# Reshaping a minibinder against lipoprotein LpqH

The target was lipoprotein LpqH from Mycobacteriaceae.

Target sequence: MAAGAAVTIALLAGCSSPQPPTPPSAGVSINGGNALQTEAVECTQLQWSWTIDIGDTESGAKVNIDGSGQTPTATSVHIHNVGGFSGISSQGNGNADTRVSDQTFTITGTANGIDTDSARPASAQYKIVARC

Starting minibinder: DSEDIKQLIEIIINTLEFMKENNEEDEVIEFVEFVVKTFLNSSRYKELREIIKEVYKEFKKEIKKHDDEEEKRRALRRLAEKALKKLREFLKRQ

This is the structural model for those sequences.
């Protein structure tokens, strides 16, 4: 009973495929509307600081986070052309609340800027969820 | 309208200062292009539109002059300062 000689053809079929890493992703909501969902997310950490770049030159957001304290703090939020809105939130102009869990950043707040369609000043409530 | 113009100028000023202080010089041209696109066909803000078009023309010219990223970044910072000066002067006339 020499049934084992033909097994060599199947020899490398058992090479396991590594599980692909979960790609980064982000969502940006403006005034409760889902305005951007993308995998174009770049998260950069330098010491205690994080920069989260979302989207591209046409539509996106950039968040700078100071993680040096016990609670991460978004020091700046810049939204460009998302949901017809472009604006910023920084110290003294708008607001930001930051939470982080398992490399997912959730930033919520109010930004002041410009409504693209009307060309008028606007204040927008935003929510950014970014998984690095 | 007069209150809207003042608010728009202040928003643009605040955004340019924000990008300057956060070393986002590379994003300055994108913001200027957004502002141009937003106001290109607006009849409500004729004087502001002309300032923005002049600023945009200068930004395009400076971007083409520099291949080195650091030189480009320094030029964009200088242009942002110039734009801020023009916008602040316009705000005073309002």
């Amino acid at each position: 009973m020499a049934a084992g000689a033909a097994v060599t053809i199947a020899l490398l079929a058992g090479c396991s495929s590594p599980q692909p890493p979960t790609p980064p992703s982000a969502g940006v909501s403006i005034n409760g509307g889902n305005a951007l969902q993308t995998e174009a997310v770049e998260c950069t950490q330098l010491q205690w600081s994080w920069t989260i770049d979302i989207g591209d030159t046409e539509s996106g957001a950039k968040v700078n986070i100071d993680g040096s304290g016990q609670t991460p703090t978004a020091t700046s939020v810049h939204i460009h052309n998302v949901g017809g809105f472009s604006g910023i939130s920084s110290q003294g102009n708008g607001n930001a609340d930051t939470r982080v869990s398992d490399q997912t950043f959730t930033i919520t707040g109010t930004a002041n800027g410009i409504d693209t369609d009307s060309a008028r000043p606007a204040s927008a409530q935003y929510k950014i969820v970014a998984r690095c | 309208d007069s209150e809207d113009i003042k608010q728009l100028i202040e928003i643009i000023i605040n955004t340019l200062e924000f990008m300057k202080e956060n070393n986002e010089e590379d994003e300055v041209i994108e913001f200027v292009e957004f502002v141009v696109k937003t106001f290109l066909n607006s009849s409500r803000y004729k004087e502001l539109r002309e300032i923005i078009k002049e600023v945009y023309k200068e930004f395009k010219k400076e971007i083409k002059k520099h291949d080195d990223e650091e030189e480009k970044r320094r030029a964009l910072r200088r242009l942002a300062e110039k734009a801020l000066k023009k916008l602040r002067e316009f705000l005073k006339r309002q």

All structures and outcomes below were predicted by computer, and none was confirmed by experiment.

## Step 1: F18S

In the binder's first helix, Phe18 lay against the target's strand residues Ser76, His78, Ile88 and Ser90. With serine in its place, the design was predicted to bind better and became the parent sequence, the base for further swaps.

Ser18 hydrogen-bonded to the target's His78, and binder Asn22 reached target Asn64. This patch is mostly polar, so it may have accommodated a small side chain more easily than a rigid aromatic ring.

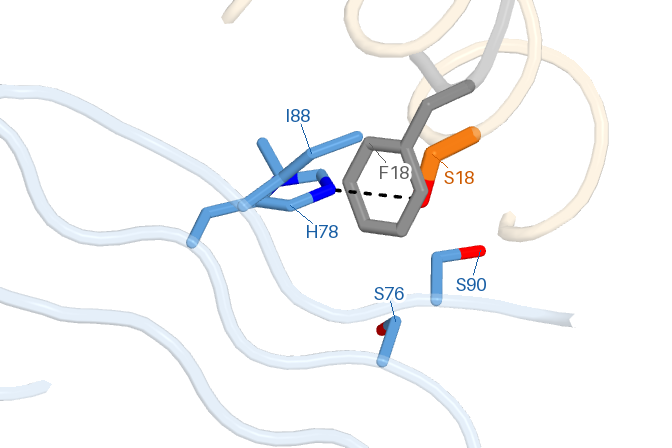
F18S, with the old side chain in gray, the new one in orange, and target residues Ser76, His78, Ile88 and Ser90 in blue. These views use one predicted model apiece and draw its polar contacts as dashes; the text follows the consensus of the predictions, so the two can differ.

## Step 2: T15S

One helical turn away, the binder's Thr15 rested on target Ile88. Trimming it to serine gave a design that underperformed in silico, so threonine stayed.

Ser15 still touched that isoleucine, but binder Asn22 and Glu24 lost their packing against target Asn64 and Lys62, respectively. Serine keeps threonine's hydroxyl and lacks its methyl group, which probably made for a snugger fit against the nonpolar isoleucine.

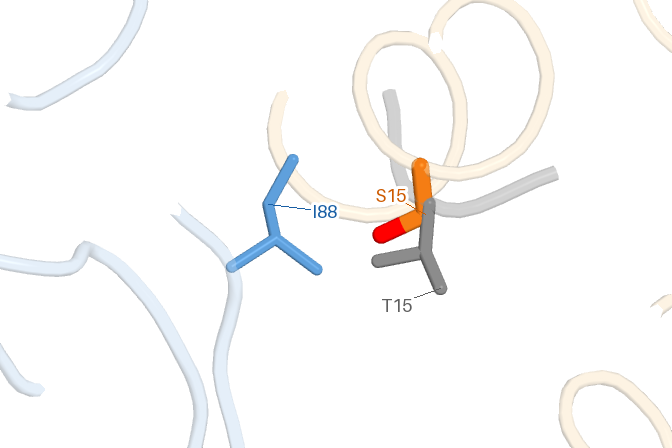
T15S beside the target's Ile88.

## Step 3: F39L

Leucine replaced Phe39, a residue in the binder's second helix that leaned on target Ala119. The result was expected to be a weaker binder and was set aside.

Leu39 had no lasting contact with the target, and binder Leu8 came away from target Pro121. The shorter side chain seemed less able to reach this target loop.

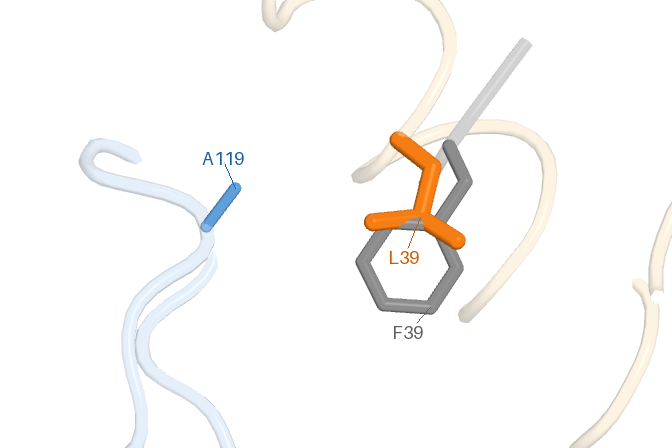
F39L near the target's Ala119.

## Step 4: F34D

The binder's Phe34, which touched target Ser86 from the second helix, was swapped for aspartate. This design outperformed the parent sequence in silico and took its place.

Asp34 hydrogen-bonded to the target's His78 and His80 while staying against Ser86. The binder also shifted, gaining hydrogen bonds from its Ser18 to target Ser90 and from its Glu27 to target Asn64. A carboxylate can accept hydrogen bonds from histidines, which likely made it a better partner than a phenyl ring for this polar surface.

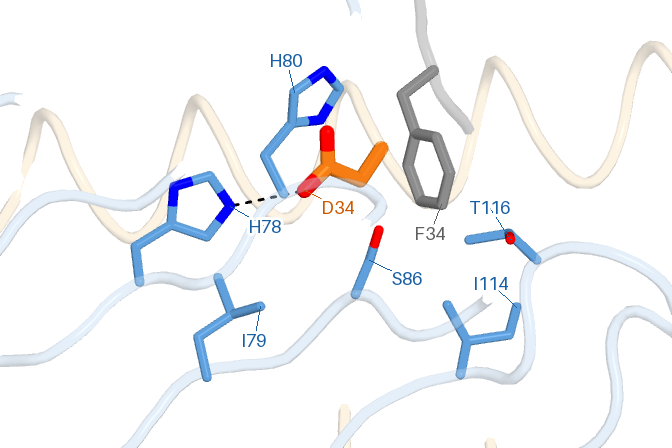
F34D among target residues including His78, His80 and Ser86.

## Step 5: V36K+F39L+N41R

Three swaps arrived together in the binder's second helix. Val36 and Asn41 had no regular partner on the target, while Phe39 now lay against target Ile114 and Ala119. The combination was predicted to bind better, and all three swaps were carried forward.

Arg41 hydrogen-bonded to the backbone of target Thr116, and binder Val35 settled on target Ile114. Lys36 stayed off the interface, and Leu39 only grazed the phenylalanine's former partners. Since F39L alone had hurt an earlier parent sequence, arginine's long reach is a plausible source of the gain, though N41R was never tested alone.

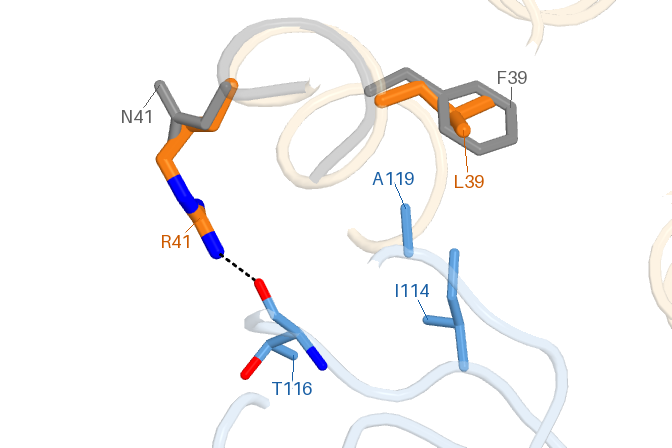
F39L+N41R with the target's Ile114, Thr116 and Ala119.

## Step 6: E24K+T38V+S42K

Before this step, binder Glu24 hydrogen-bonded to target Ser90, binder Thr38 sat on target Ile114, Thr116 and Ala119, and binder Ser42 brushed target Ser118 and Ala119. With lysine, valine and lysine in those positions, the design was expected to be a much weaker binder and was dropped.

Lys24 bonded to target Thr75 instead, and binder Glu27 lost its salt bridge to target Lys62. Val38 kept the threonine's contacts, while Lys42 hydrogen-bonded to the backbone of target Asp117. Reversing the charge at position 24 may have unsettled its neighbors, but this step could not separate the three swaps.

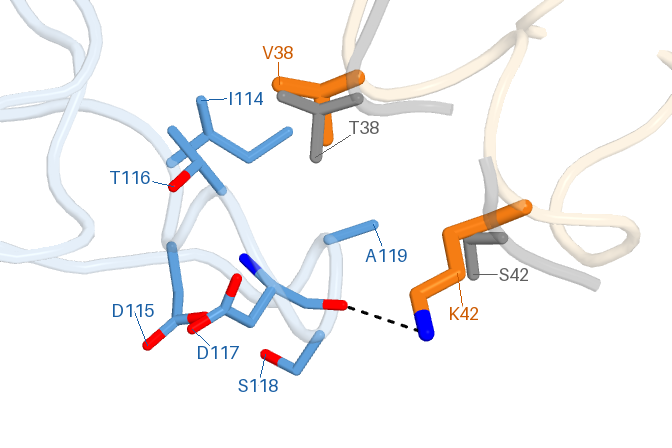
T38V+S42K along the target loop from Ile114 to Ala119.

## Step 7: T38V

Here valine alone replaced the binder's Thr38, the residue nestled against target Ile114, Thr116 and Ala119. Predicted binding was about the same, and the parent sequence kept threonine.

Val38 met the same target residues. The two side chains have nearly the same branched shape, suggesting that shape mattered more here than the hydroxyl group.

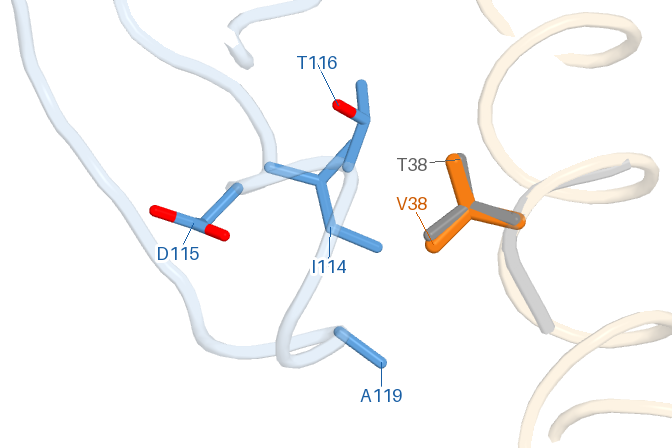
T38V against the target's Ile114, Asp115, Thr116 and Ala119.

## Step 8: T38V+S42K+L91K

The swaps at binder Thr38, which rested on the target loop, and Ser42, which skimmed it, were joined by one at Leu91, away from the interface in the fourth helix. In silico, the trio performed on a par with the parent sequence and was not adopted.

Val38 held its place, Lys42 again bonded to the backbone of target Asp117, and Lys91 found no partner. The added hydrogen bond brought no evident benefit. Because T38V+S42K was tolerated here, E24K became the likeliest cause of the drop in step 6.

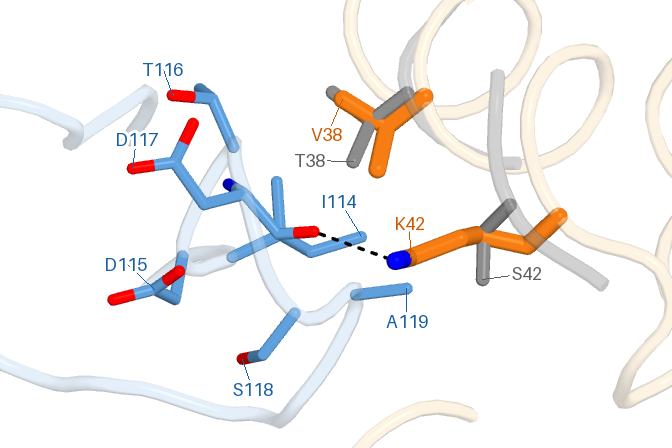
T38V+S42K with target residues including Thr116, Asp117, Ser118 and Ala119.

## Step 9: D34M

Methionine took the place of binder Asp34, which had hydrogen-bonded to target His78 and touched His80 and Ser86. The design was predicted to bind far worse, so aspartate remained.

Of those target residues, Met34 contacted only Ser86. The binder moved, separating its Leu8 from target Pro121 and its Ile11 from target Asn112. Both methionine and phenylalanine had now trailed aspartate, which suggested that the histidine patch favored a short, negatively charged hydrogen-bond acceptor over nonpolar bulk.

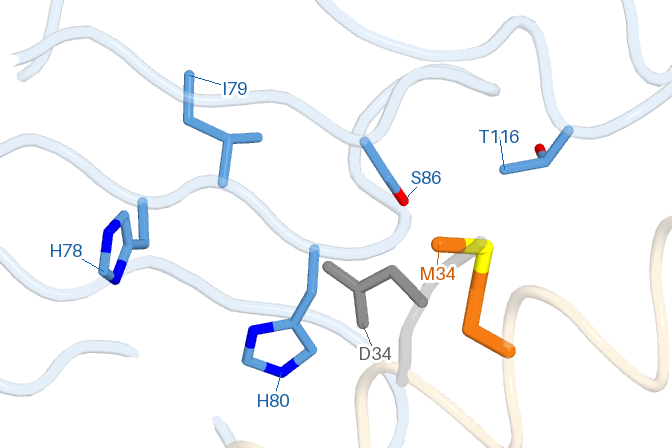
D34M facing target residues including His78, His80 and Ser86.

## Step 10: R44A

The binder's loop residue Arg44 sat close to target Arg120, placing two positive charges together. Changing it to alanine left predicted binding essentially unchanged, and the swap was not kept.

Ala44 made no persistent contact, while neighboring Tyr45 came to rest on target Ala119. Any repulsion between the arginines was probably mild, perhaps because such flexible side chains can turn toward water.

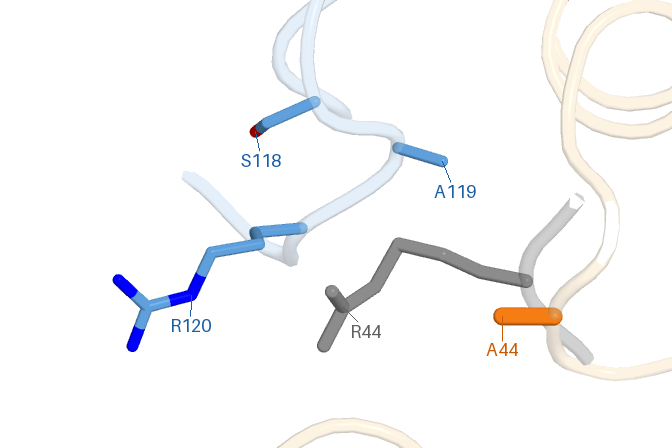
R44A near the target's Ser118, Ala119 and Arg120.

## Step 11: Q7E

Gln7, in the binder's first helix, lay against target Pro121. The glutamate version was expected to be neither a stronger nor a weaker binder, and glutamine stayed.

Glu7 touched the same proline. That contact presumably relied on the shape the two side chains share, with little role for charge.

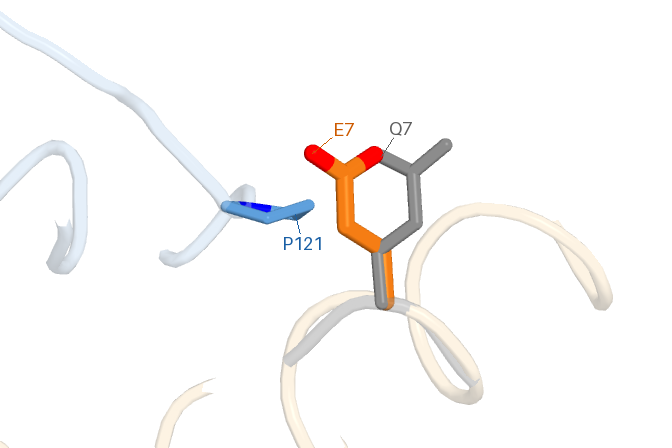
Q7E beside the target's Pro121.

## Step 12: E24R

Arginine replaced Glu24, the binder loop residue hydrogen-bonded to target Ser90. This design underperformed the parent sequence in silico and was discarded.

Arg24 lay against target Asn64 and bonded to Thr75. As with lysine in step 6, binder Glu27 lost its hold on target Lys62 and His78, and binder Phe31 left target Ser86. A new salt bridge from binder Glu30 to target Lys62 did not make up the difference. A long, positive side chain at position 24 appeared to disturb how the second helix sat on the strands.

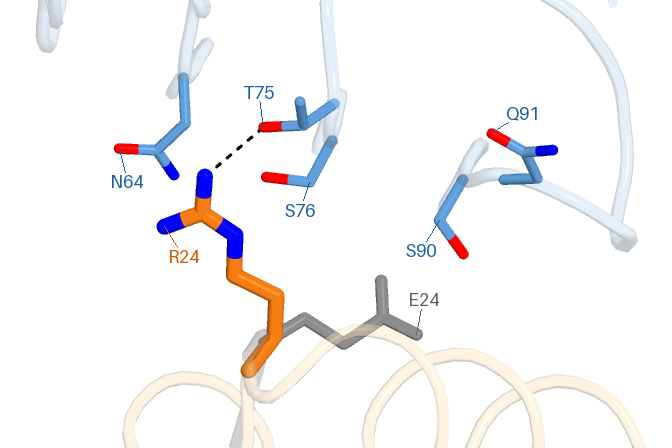
E24R with the target's Asn64, Thr75, Ser76, Ser90 and Gln91.

## Step 13: D4E

Near the start of the binder, Asp4 formed a salt bridge with target Arg120 and touched Pro121. Lengthening it to glutamate made little difference to predicted binding, so the parent sequence stood.

Glu4 preserved both interactions and added some packing against the arginine. Either acid seemed able to reach the positive charge.

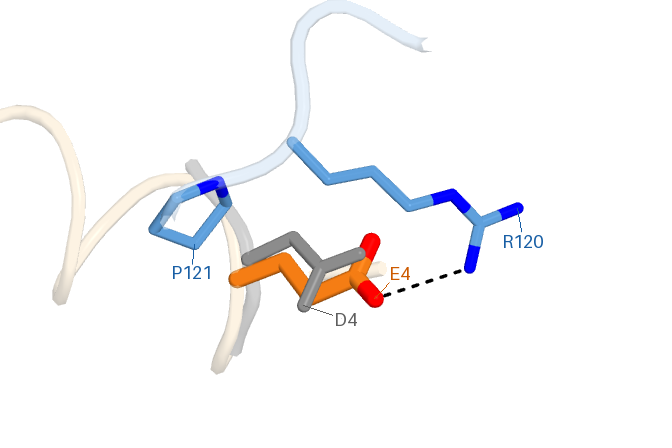
D4E next to the target's Arg120 and Pro121.

## Step 14: S18Q

By this point, binder Ser18 hydrogen-bonded to the target's Ser90 and the backbone of its Gln91. With glutamine there, the design roughly matched the parent sequence in silico, and serine was retained.

Gln18 gave up both bonds and lay against target Gly92. Those bonds may have been worth little overall, since polar groups must shed water to form them.

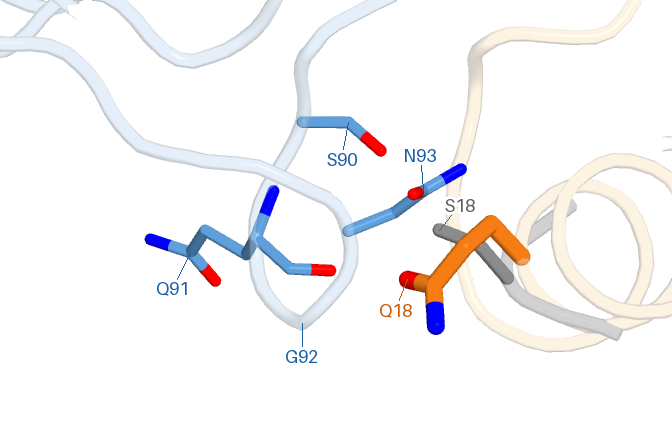
S18Q by the target's Ser90, Gln91, Gly92 and Asn93.

## Step 15: E27L

Binder Glu27 engaged the target through a salt bridge to Lys62, a hydrogen bond to Asn64 and packing against His78. A leucine variant was predicted to bind about equally well and was not carried forward.

Leu27 rested on the target's Lys62 and His78. Meanwhile, binder Glu30 took over the salt bridge and binder Phe31 reached target His78. The new packing and the neighboring acid may have offset the lost polar contacts.

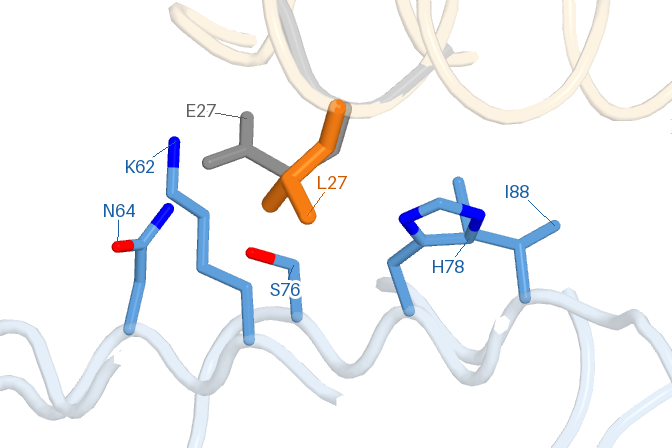
E27L among target residues including Lys62, Asn64 and His78.

## Step 16: S18L

Leucine was next in place of binder Ser18, the hydrogen-bond partner of target Ser90 and Gln91. The result was expected to be a binder of similar strength, and serine again stayed.

Leu18 lay against the target's Ile88 and Ser90, trading hydrogen bonds for packing. With serine, glutamine and leucine all comparable, the gain in step 1 may have come mainly from removing phenylalanine, although that comparison preceded the binder's shift in step 4.

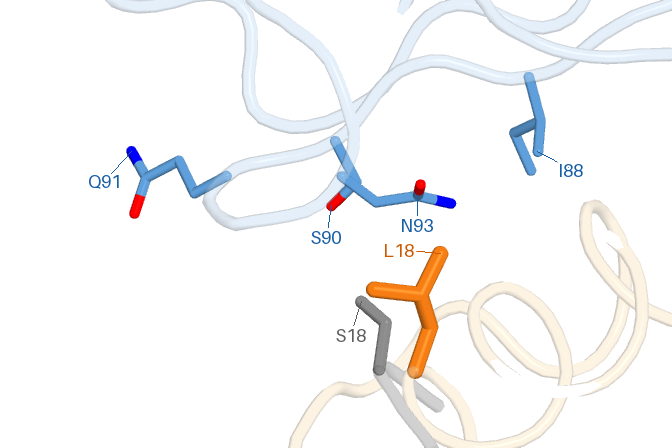
S18L with the target's Ile88, Ser90, Gln91 and Asn93.

## Step 17: N22Q+E30S+T38E

In the parent sequence, Asn22 touched target Gln91, Glu30 made glancing contact with target Lys62 and His78, and Thr38 sat on target Ile114, Thr116 and Ala119. Swapping them for glutamine, serine and glutamate produced a design that underperformed by a wide margin in silico and was rejected.

Gln22 and Ser30 only skimmed the target, Glu38 did not reach target Ala119, and binder Glu24, Glu27 and Phe31 also lost contacts. A charge beside the target's nonpolar Ile114 could have been costly, as could losing an acid near its Lys62, but no single swap could be blamed.

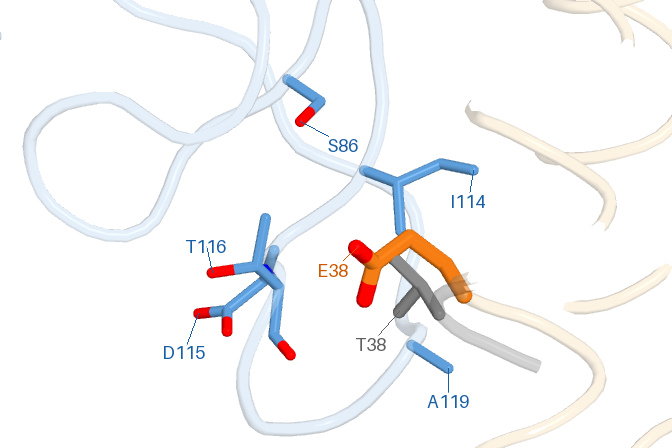
T38E against target residues including Ile114, Thr116 and Ala119.

## The resulting design

The best design came from step 5 and carried F18S+F34D+V36K+F39L+N41R. It was predicted to bind far better than the starting minibinder, and its interface was modelled with confidence.

Final sequence: DSEDIKQLIEIIINTLESMKENNEEDEVIEFVEDVKKTLLRSSRYKELREIIKEVYKEFKKEIKKHDDEEEKRRALRRLAEKALKKLREFLKRQ

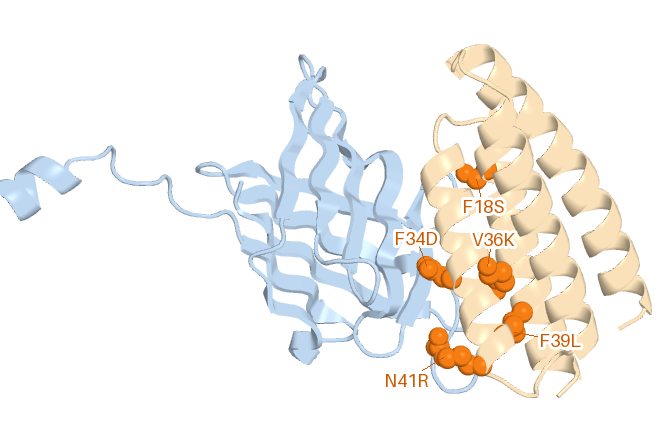
The whole final complex, with the target in pale blue, the binder in pale orange, and side chains that differ from the start as orange spheres.

## What LpqH wants from a binder

The predictions favored polar partners for the polar residues on the target's strands. The clearest preference was for aspartate at binder position 34, facing target His78 and His80. Glutamate was preferred at binder position 24, near target Ser90. Binder position 18 accepted serine, glutamine or leucine, and position 27 took glutamate or leucine.

Elsewhere, the models favored close packing: binder Thr15 against target Ile88, and a compact, branched threonine or valine at position 38 against target Ile114, Thr116 and Ala119. The binder's nonpolar Leu8, Ile11, Phe31 and Val35 together covered target Ile88, Gly113, Ile114 and Pro121, though they were never varied. Along the target loop, either acid at binder position 4 paired with target Arg120, and binder Arg41 may have helped by reaching the backbone of target Thr116.

The predictions argued against large nonpolar residues at binder position 34, a positive charge at 24, phenylalanine at 18 and serine at 15. Leucine at 39 was unfavorable alone and survived only alongside other swaps, while glutamate at 38 remained suspect without having been tested by itself.